A phenylalanine on one of the target's helices was the landmark of this site, surrounded in the starting model by side chains from several parts of the binder. The target was a polymerase nucleotidyl transferase domain-containing protein from Gammaproteobacteria, and the binder was a helical minibinder of 94 residues. All structures and effects on binding described here came from computational prediction, not from laboratory experiments.

Target sequence: MEYPALLGAGMHNMTFSDLENVFVTPFSQNERRKALLSRLQAFTERLQEVPINMEVWIDGSFATIKESPGDIDLVVVCDEADVNNLPPEKRLILEELFSNQKYTKLRYECDAYFILDNFHDKSYWRGLFGFDRNEQPKGIARLKVVA

Starting binder sequence: SRFRRFLERALDLSEDELRDVVRDIRDIRTAEDLIEFVRDEAIERLDASDDPDAERKKRRIRRMYHPENIPTFDEDEIAALLREHAELAEEVLA

Here is the predicted structure of the unmutated complex.
């Protein structure tokens, strides 16, 4: 079943407070959504151990009217030079989070993907997150994670 | 450049093909027209190919470069795209 999106077409810059107010608070039975947002917060705290700025793009059923979504679909976007300059121990954190998607799904309940900031890869993910299964435009939530 | 890599990846270009594409787009001045060219060219190349996944890839390309996705690019990304396009034209056609 295809659930209507909560955000209109476009990229919507959102804080965690915005994510709660749009994706959690409006739902009368929102315990699952509260749990998912808490897991996302833990995921972003892990990302913040890597000392570079990142964007997190959020979509999937969490961004729809579905009352009990199973996880949060997301893409993390980082500047290529920032990643290339990371010390090995910090790069290993990114490898932990993104090379083993089963681990990240079990621990953070996130279907998490990673890209470097370039036009082609961002276009690919905008094309995936920006349309529903009926090819109708929908919005993407963007969360900035500052080192 | 990032734009050169974008063209090469989006269109799977050889060196000679890159020069021809840059010549065809050198006078394009808006992101909308540039993205439309890349989309249409990628679809045309898939139509001419024997790729058994061509229809799936064309659907993906239409979403990647859909006019509704252009507003999701921020101002800095658009400015960088246009600047790098102009720089590539000067480099390749000079």
């Amino acid at each position: 079943m295809e659930y209507p999106a909560l955000l209109g077409a476009g990229m919507h810059n959102m804080t965690f407070s915005d994510l709660e107010n749009v994706f959690v608070t409006p739902f009368s039975q929102n315990e699952r959504r509260k749990a998912l947002l808490s897991r996302l917060q833990a995921f972003t705290e892990r990302l913040q151990e890597v000392p570079i700025n990142m964007e997190v793009w959020i979509d999937g059923s969490f961004a729809t009217i579905k009352e009990s979504p199973g996880d949060i679909d997301l893409v993390v976007v980082c500047d290529e030079a920032d990643v290339n300059n990371l010390p090995p121990e910090k790069r290993l954190i990114l490898e932990e989070l993104f090379s083993n998607q089963k681990y990240t799904k079990l621990r953070y309940e996130c279907d998490a993907y990673f890209i470097l900031d370039n036009f082609h890869d961002k276009s690919y993910w905008r094309g995936l997150f920006g349309f529903d299964r009926n090819e109708q435009p929908k919005g993407i939530a963007r969360l900035k994670v500052v080192a | 450049s990032r734009f050169r890599r974008f063209l090469e990846r989006a269109l799977d270009l050889s060196e000679d093909e890159l020069r021809d594409v840059v010549r065809d787009i050198r006078d394009i001045r808006t992101a909308e027209d540039l993205i439309e060219f890349v989309r249409d060219e990628a679809i045309e190349r898939l139509d001419a190919s024997d790729d058994p996944d061509a229809e799936r890839k064309k659907r993906r390309i239409r979403r990647m470069y859909h006019p509704e996705n252009i507003p999701t690019f921020d101002e800095d990304e658009i400015a960088a795209l246009l600047r790098e396009h102009a720089e590539l034209a000067e480099e390749v056609l000079a």

That phenylalanine, Phe119, began a stretch of target surface that continued through His120, Ser123, Tyr124 and Arg126 to a loop carrying Phe131 and Glu135. Each candidate was built from, and compared with, the baseline, meaning the best design up to that point.

## Candidate 1: Y65D

Binder Tyr65, in helix 4, rested against target Ser123 and was replaced with aspartate. The candidate was predicted to bind far more weakly. No reliable bound arrangement emerged, so the cause could only be inferred: a short carboxylate probably could not cover the surface that the ring had occupied. Tyr65 stayed.

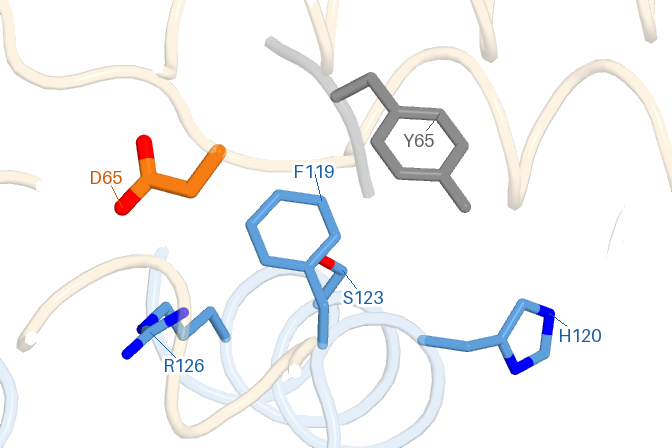
Y65D, with the old side chain in gray, the new one in orange, and target Phe119, His120, Ser123 and Arg126 in blue. These views use one predicted model apiece and draw its polar contacts as dashes; only those that persist from model to model count as bonds in the text.

## Candidate 2: M64I

Isoleucine replaced binder Met64, which reached from helix 4 to target His120, Ser123 and Tyr124. The result was a large predicted loss, and the binder could not be placed with confidence. Both residues are hydrophobic, so shape was the likelier issue. Isoleucine branches close to the backbone and lacks the reach and flexibility of methionine.

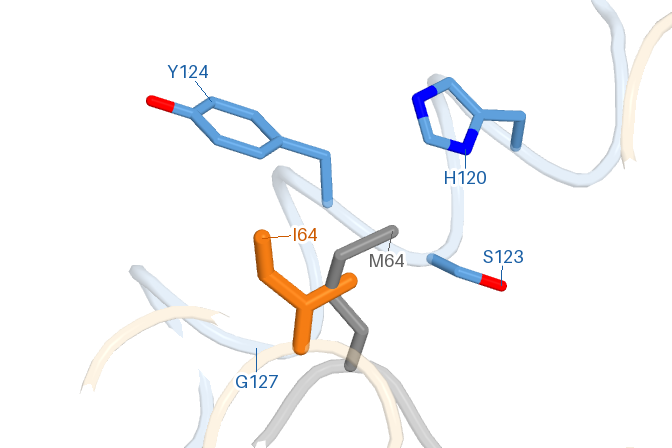
M64I beside target His120, Ser123, Tyr124 and Gly127.

## Candidate 3: E77W

In helix 6, binder Glu77 lay against target Phe119 and formed salt bridges with Lys122 and Arg126. With tryptophan in its place, the candidate underperformed in silico. Its position on the target was uncertain. A neutral indole cannot balance those positive charges, and its extra hydrophobic surface apparently did not compensate.

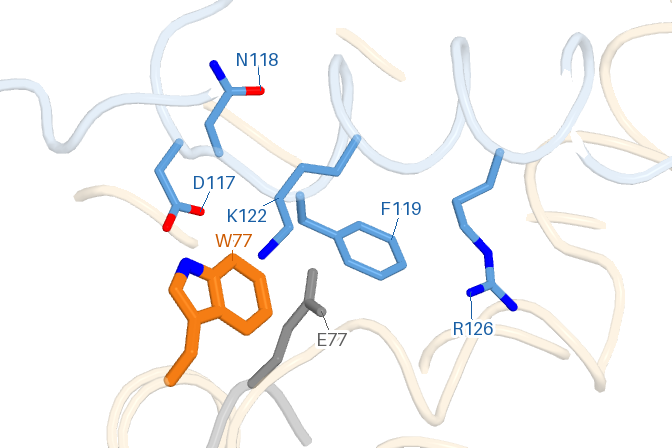
E77W near target Phe119, Lys122 and Arg126.

## Candidate 4: R2M and F73Y

Binder Arg2, in helix 1, only grazed target Asp117 and became methionine. Binder Phe73, a loop residue lying against target Phe119 and Arg126, became tyrosine. Together the replacements were predicted to stabilize the complex, and both entered the baseline.

Met2 settled against target Asn118, while Tyr73 kept the ring's contacts and added a hydrogen bond to target Ser123. Binder Thr72 gained a backbone hydrogen bond to target Arg126, whereas target His120 lost its hydrogen bond with binder Arg9 and its contact with Met64. The new hydroxyl offered a plausible explanation, but this comparison could not separate the replacements.

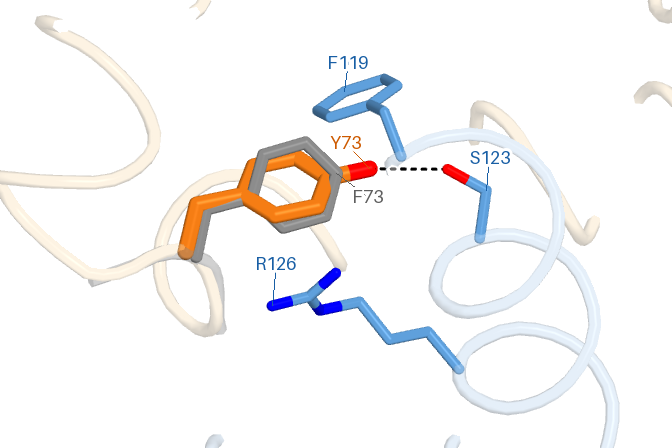
F73Y with target Phe119, Ser123 and Arg126.

## Candidate 5: E77Y

Binder Glu77, still paired with target Lys122 and Arg126, was changed to tyrosine. This candidate was expected to be a much weaker binder, and it yielded no trustworthy model of the interface. Tyrosine and tryptophan had both fallen short here, which suggested that the position needed a negative charge more than an aromatic surface.

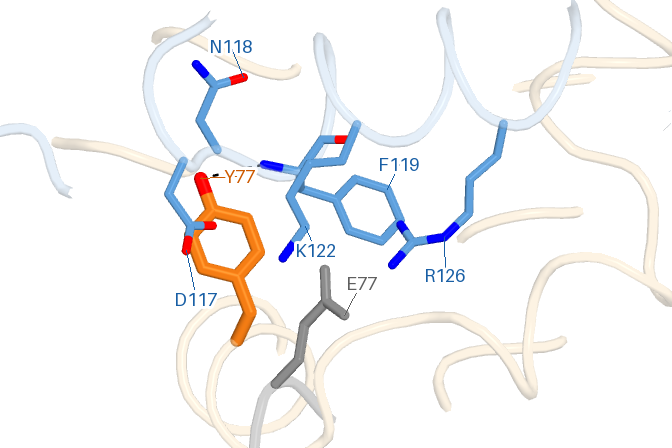
E77Y alongside target Phe119, Lys122 and Arg126.

## Candidate 6: M64E

Glutamate took the place of binder Met64, which now touched target Ser123 and Tyr124. The replacement was predicted to destabilize the complex severely, and new contacts could not be assigned. Glutamate has nearly the reach of methionine, but removing water from its charge would be costly. Taken with the isoleucine result, this pointed to a need for both length and nonpolar character.

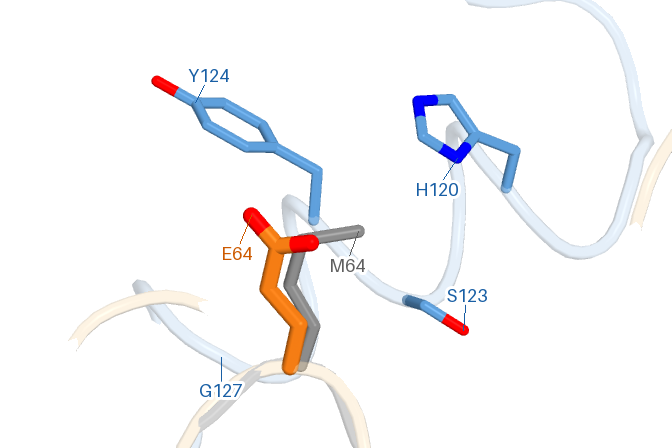
M64E next to target His120, Ser123, Tyr124 and Gly127.

## Candidate 7: A10L and N69E

Leucine replaced binder Ala10, a helix 1 residue in marginal contact with target His120. Glutamate replaced binder Asn69, which sat in helix 5 against target Arg126 and Phe131. The pair underperformed by a wide margin in silico, with no dependable placement of the binder. Leucine may have crowded His120, or a carboxylate may have been unwelcome beside Phe131 despite the nearby arginine. Neither replacement could be blamed alone, and neither was kept.

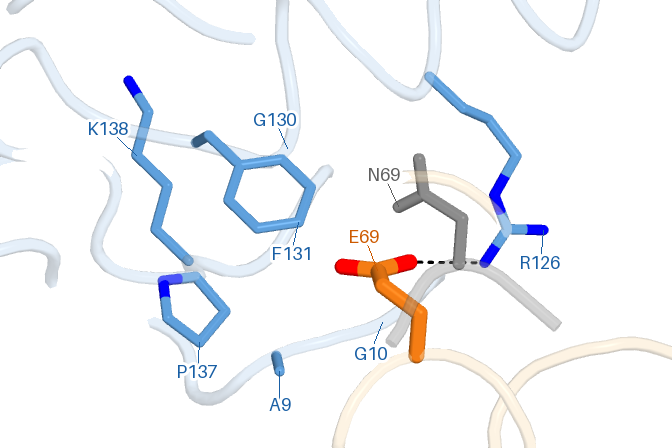
N69E among target Gly10, Arg126, Gly130, Phe131 and Pro137.

## Candidate 8: N69L

Binder Asn69, with its contacts to target Arg126 and Phe131, was next replaced with leucine. The candidate was predicted to bind more tightly and became the baseline.

Leu69 kept those partners and also reached target Gly130. A nonpolar side chain probably suited a patch made of an aromatic ring, a glycine and the hydrocarbon stem of an arginine. The predicted gain came even though binder Ile35 and Tyr73 lost contact with target Phe119, and binder Thr72 lost its backbone hydrogen bond to Arg126.

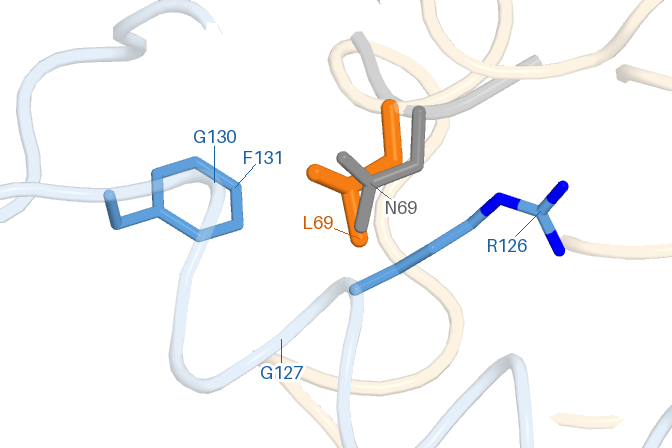
N69L with target Arg126, Gly127, Gly130 and Phe131.

## Candidate 9: S14D

Binder Ser14, a loop residue with no consistent target contact, was changed to aspartate. Predicted binding was essentially unchanged. Asp14 also stayed clear of the target, so the added charge probably lay too far away to matter. The baseline kept serine.

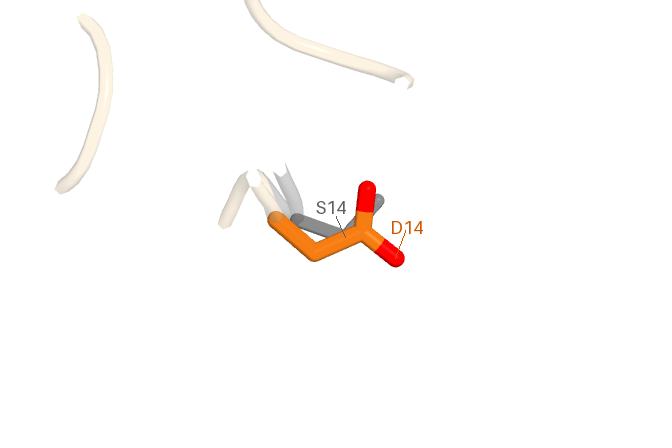
S14D, with no target residue close enough to be drawn.

## Candidate 10: E84H

Histidine replaced binder Glu84, which just brushed target Phe119 from helix 6. The candidate performed about as well as the baseline in silico and was not carried forward. His84 made no lasting target contact, consistent with a peripheral position. Binder Ile35 and Tyr73 regained contact with Phe119, without any evident benefit.

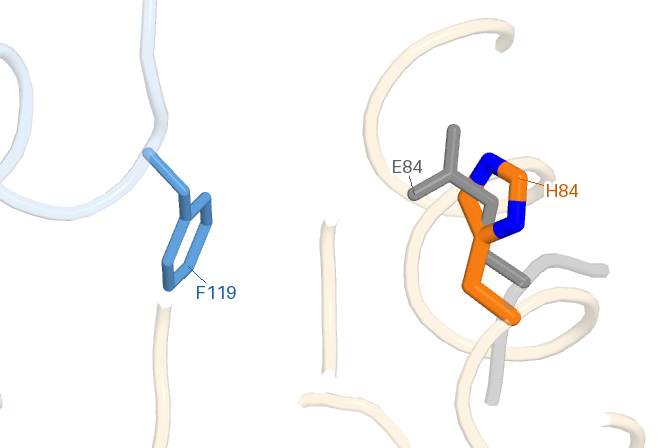
E84H and target Phe119.

## Candidate 11: M2R and Y65T

Binder Met2, which touched target Asn118, was returned to arginine. Binder Tyr65, which in this baseline lay against target Ser123 and hydrogen-bonded to His120, became threonine. A large predicted loss followed, and the bound arrangement was unresolved. The earlier aspartate result cast suspicion on removing the tyrosine ring, although this pair alone could not settle the matter.

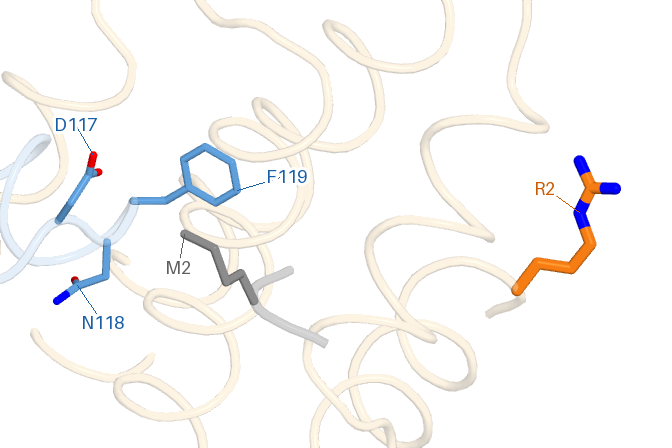
M2R near target Asp117, Asn118 and Phe119.

## Candidate 12: M2R

Binder Met2, still against target Asn118, was changed to arginine with no other replacement. This candidate outperformed the baseline in silico and took its place. Arg2 had no persistent target contact, so the contacts did not explain the gain.

The result did clarify the earlier pairs. It identified Y65T as the damaging part of candidate 11. It also suggested that F73Y had been the useful part of candidate 4, though the baseline had acquired Leu69 since then.

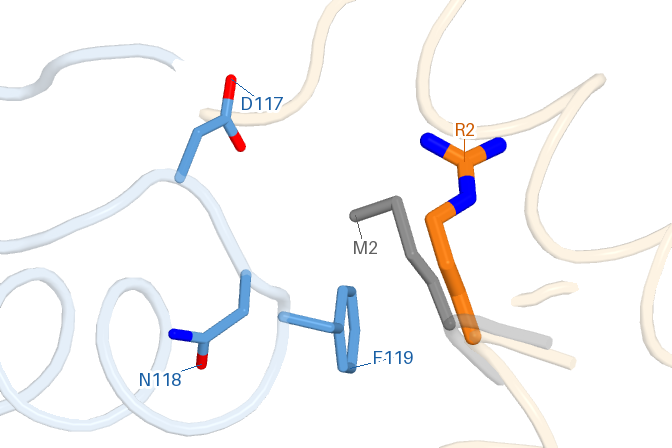
The single replacement M2R, with target Asp117, Asn118 and Phe119.

## Candidate 13: R63L

Binder Arg63, in helix 4, lay across target Gly127 and Phe131, hydrogen-bonded to the Gly127 backbone and formed a salt bridge with Glu135. Replacing it with leucine gave a predicted gain, and Leu63 joined the baseline.

Leu63 pressed against target Phe131 and Glu135 without those polar interactions. Elsewhere, binder Met64 lost contact with target His120, as did binder Leu69 with target Gly130. Salt bridges near solvent often contribute little because water competes for the charges, and a compact nonpolar group beside Phe131 may have been worth more.

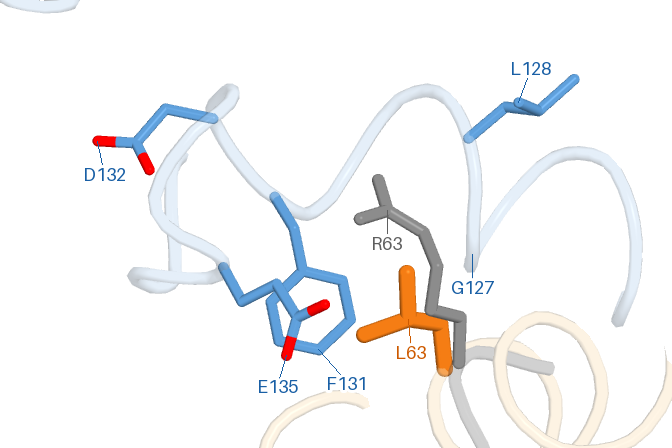
R63L beside target Gly127, Phe131 and Glu135.

## Candidate 14: Y65Q

Glutamine replaced binder Tyr65, whose partner was target Ser123. The candidate was predicted to bind much more weakly and had no well-defined position on the target. Aspartate, threonine and glutamine had now all fared poorly here. They differ in charge and length but all lack a ring, so the broad aromatic face probably mattered more than its modest contacts implied.

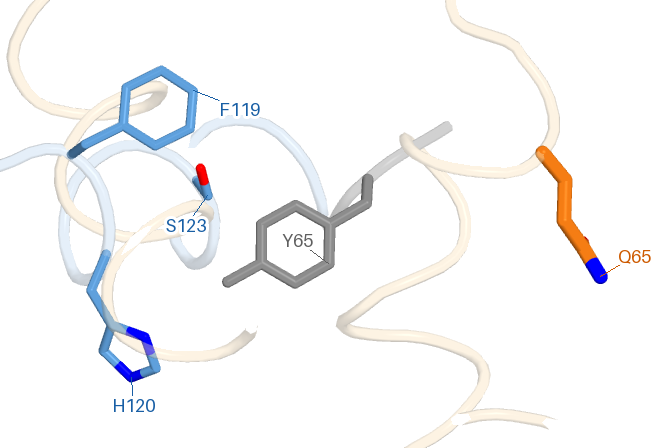
Y65Q with target Phe119, His120 and Ser123.

## Candidate 15: Y73E

Binder Tyr73, resting on target Phe119 and Arg126, was changed to glutamate. The replacement was predicted to destabilize the complex greatly.

Glu73 formed a salt bridge with target Arg142 in a rearranged interface. Binder Tyr65 and Asp74 now met target Phe119, and binder Pro71 met target Arg126. Meanwhile, binder Glu68, Leu69 and Thr72 lost their respective contacts with target Pro137, Arg126 and Gly10. The new charge pair apparently could not make up for the missing ring and the disturbed packing of helix 5.

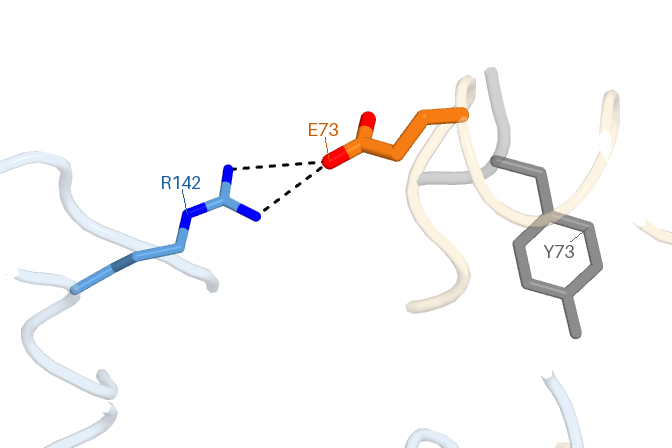
Y73E and target Arg142.

## Candidate 16: F6R

Arginine replaced binder Phe6, which sat in helix 1 against target Phe119 and His120. The candidate was expected to be a far weaker binder.

Arg6 only skimmed His120, and its neighbours also let go. Binder Arg5 lost a salt bridge with target Glu80, and binder Arg9 lost its hold on target His120 and Asp121. Binder Tyr65 picked up contacts with Phe119 and His120, but these were evidently insufficient. The Phe6 ring probably helped to seat helix 1 as a whole.

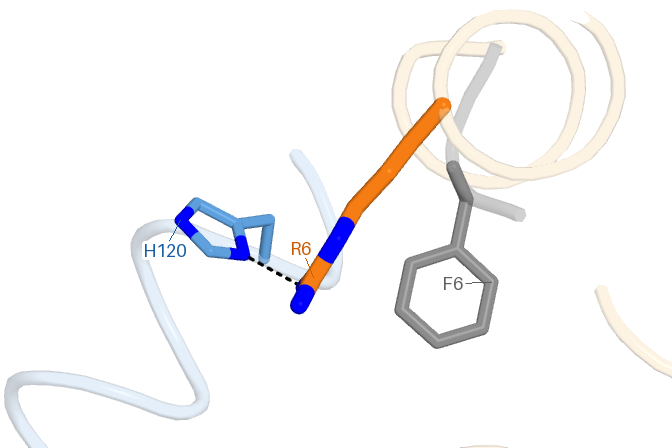
F6R and target His120.

## Candidate 17: L63N

Binder Leu63, in contact with target Phe131 and Glu135, became asparagine. In silico, the candidate underperformed heavily. Asn63 still touched target Phe131 and also reached Gly127, while binder Leu69 regained target Gly130, so a shortage of contacts was not the explanation. More likely, a short polar amide lacked the greasy surface that leucine, or the stem of arginine, could offer Phe131.

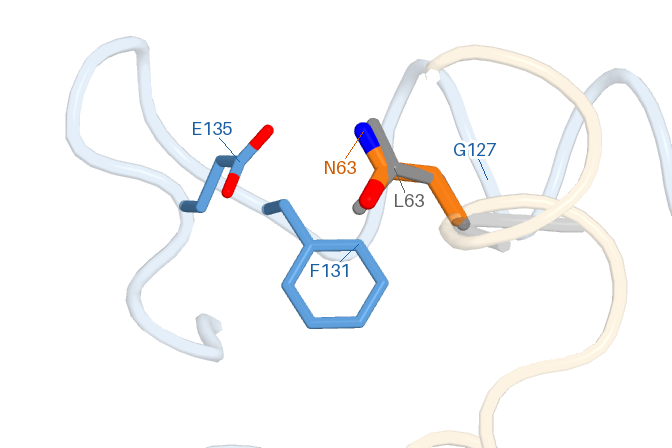
L63N near target Gly127, Phe131 and Glu135.

## Candidate 18: F6I

Binder Phe6, spanning target Phe119 and His120, was replaced with isoleucine. The outcome was a predicted loss, though less severe than with arginine.

Ile6 retained Phe119 but not His120. Binder Arg5 again lost its salt bridge with target Glu80, and binder Leu81 came away from Phe119. Binder Leu63, Tyr65 and Leu69 gained contacts with target Gly127, Phe119 and Gly130, respectively. A smaller hydrophobic group seemed to do only part of the ring's job, and Phe6 stayed.

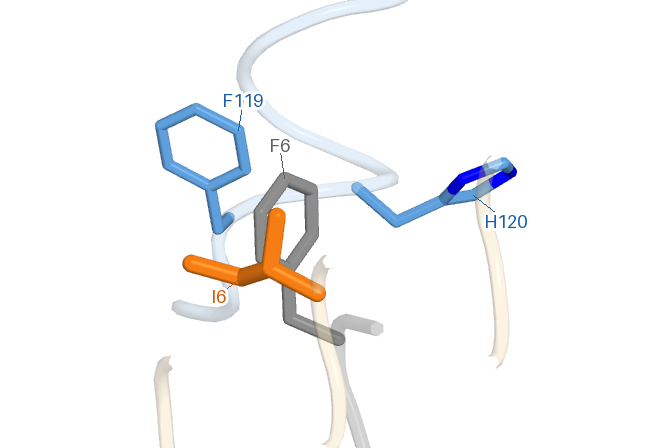
F6I beside target Phe119 and His120.

## The best design and what the predictions favored

Candidate 13 was the best design and was predicted to bind far more tightly than the start, with a confidently modelled interface. It carried F73Y, N69L and R63L, position 2 having returned to arginine.

Final binder sequence: SRFRRFLERALDLSEDELRDVVRDIRDIRTAEDLIEFVRDEAIERLDASDDPDAERKKRRIRLMYHPELIPTYDEDEIAALLREHAELAEEVLA

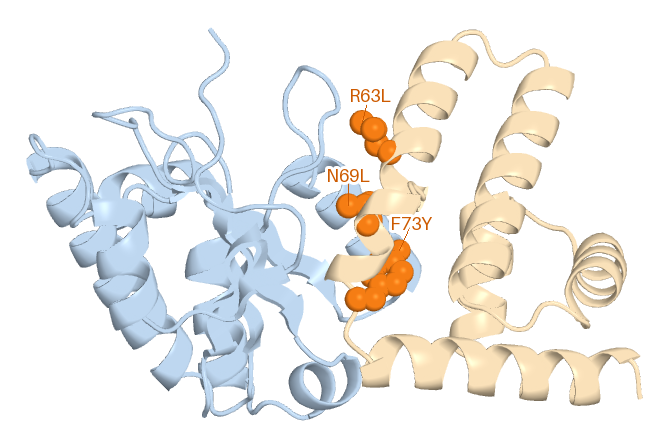
The whole final complex, with the target in pale blue, the binder in pale orange and the side chains that differ from the start as orange spheres.

Along the target helix bearing Phe119, His120 and Ser123, the predictions favored aromatic binder residues: phenylalanine at position 6 and tyrosine at 65 and 73. They also favored the long, flexible, nonpolar Met64 against target Ser123 and Tyr124. Around target Phe131, they preferred leucine at binder positions 63 and 69, even at the price of a salt bridge. Charge appeared most valuable at binder position 77, where glutamate faced target Lys122 and Arg126.

The replacements tried at binder positions 14 and 84 made little predicted difference, and position 2 did not need to touch the target. The predictions argued against removing the rings at 6, 65 or 73, putting a branched or charged residue at 64, placing a short polar one at 63, or trading the carboxylate at 77 for aromatic bulk.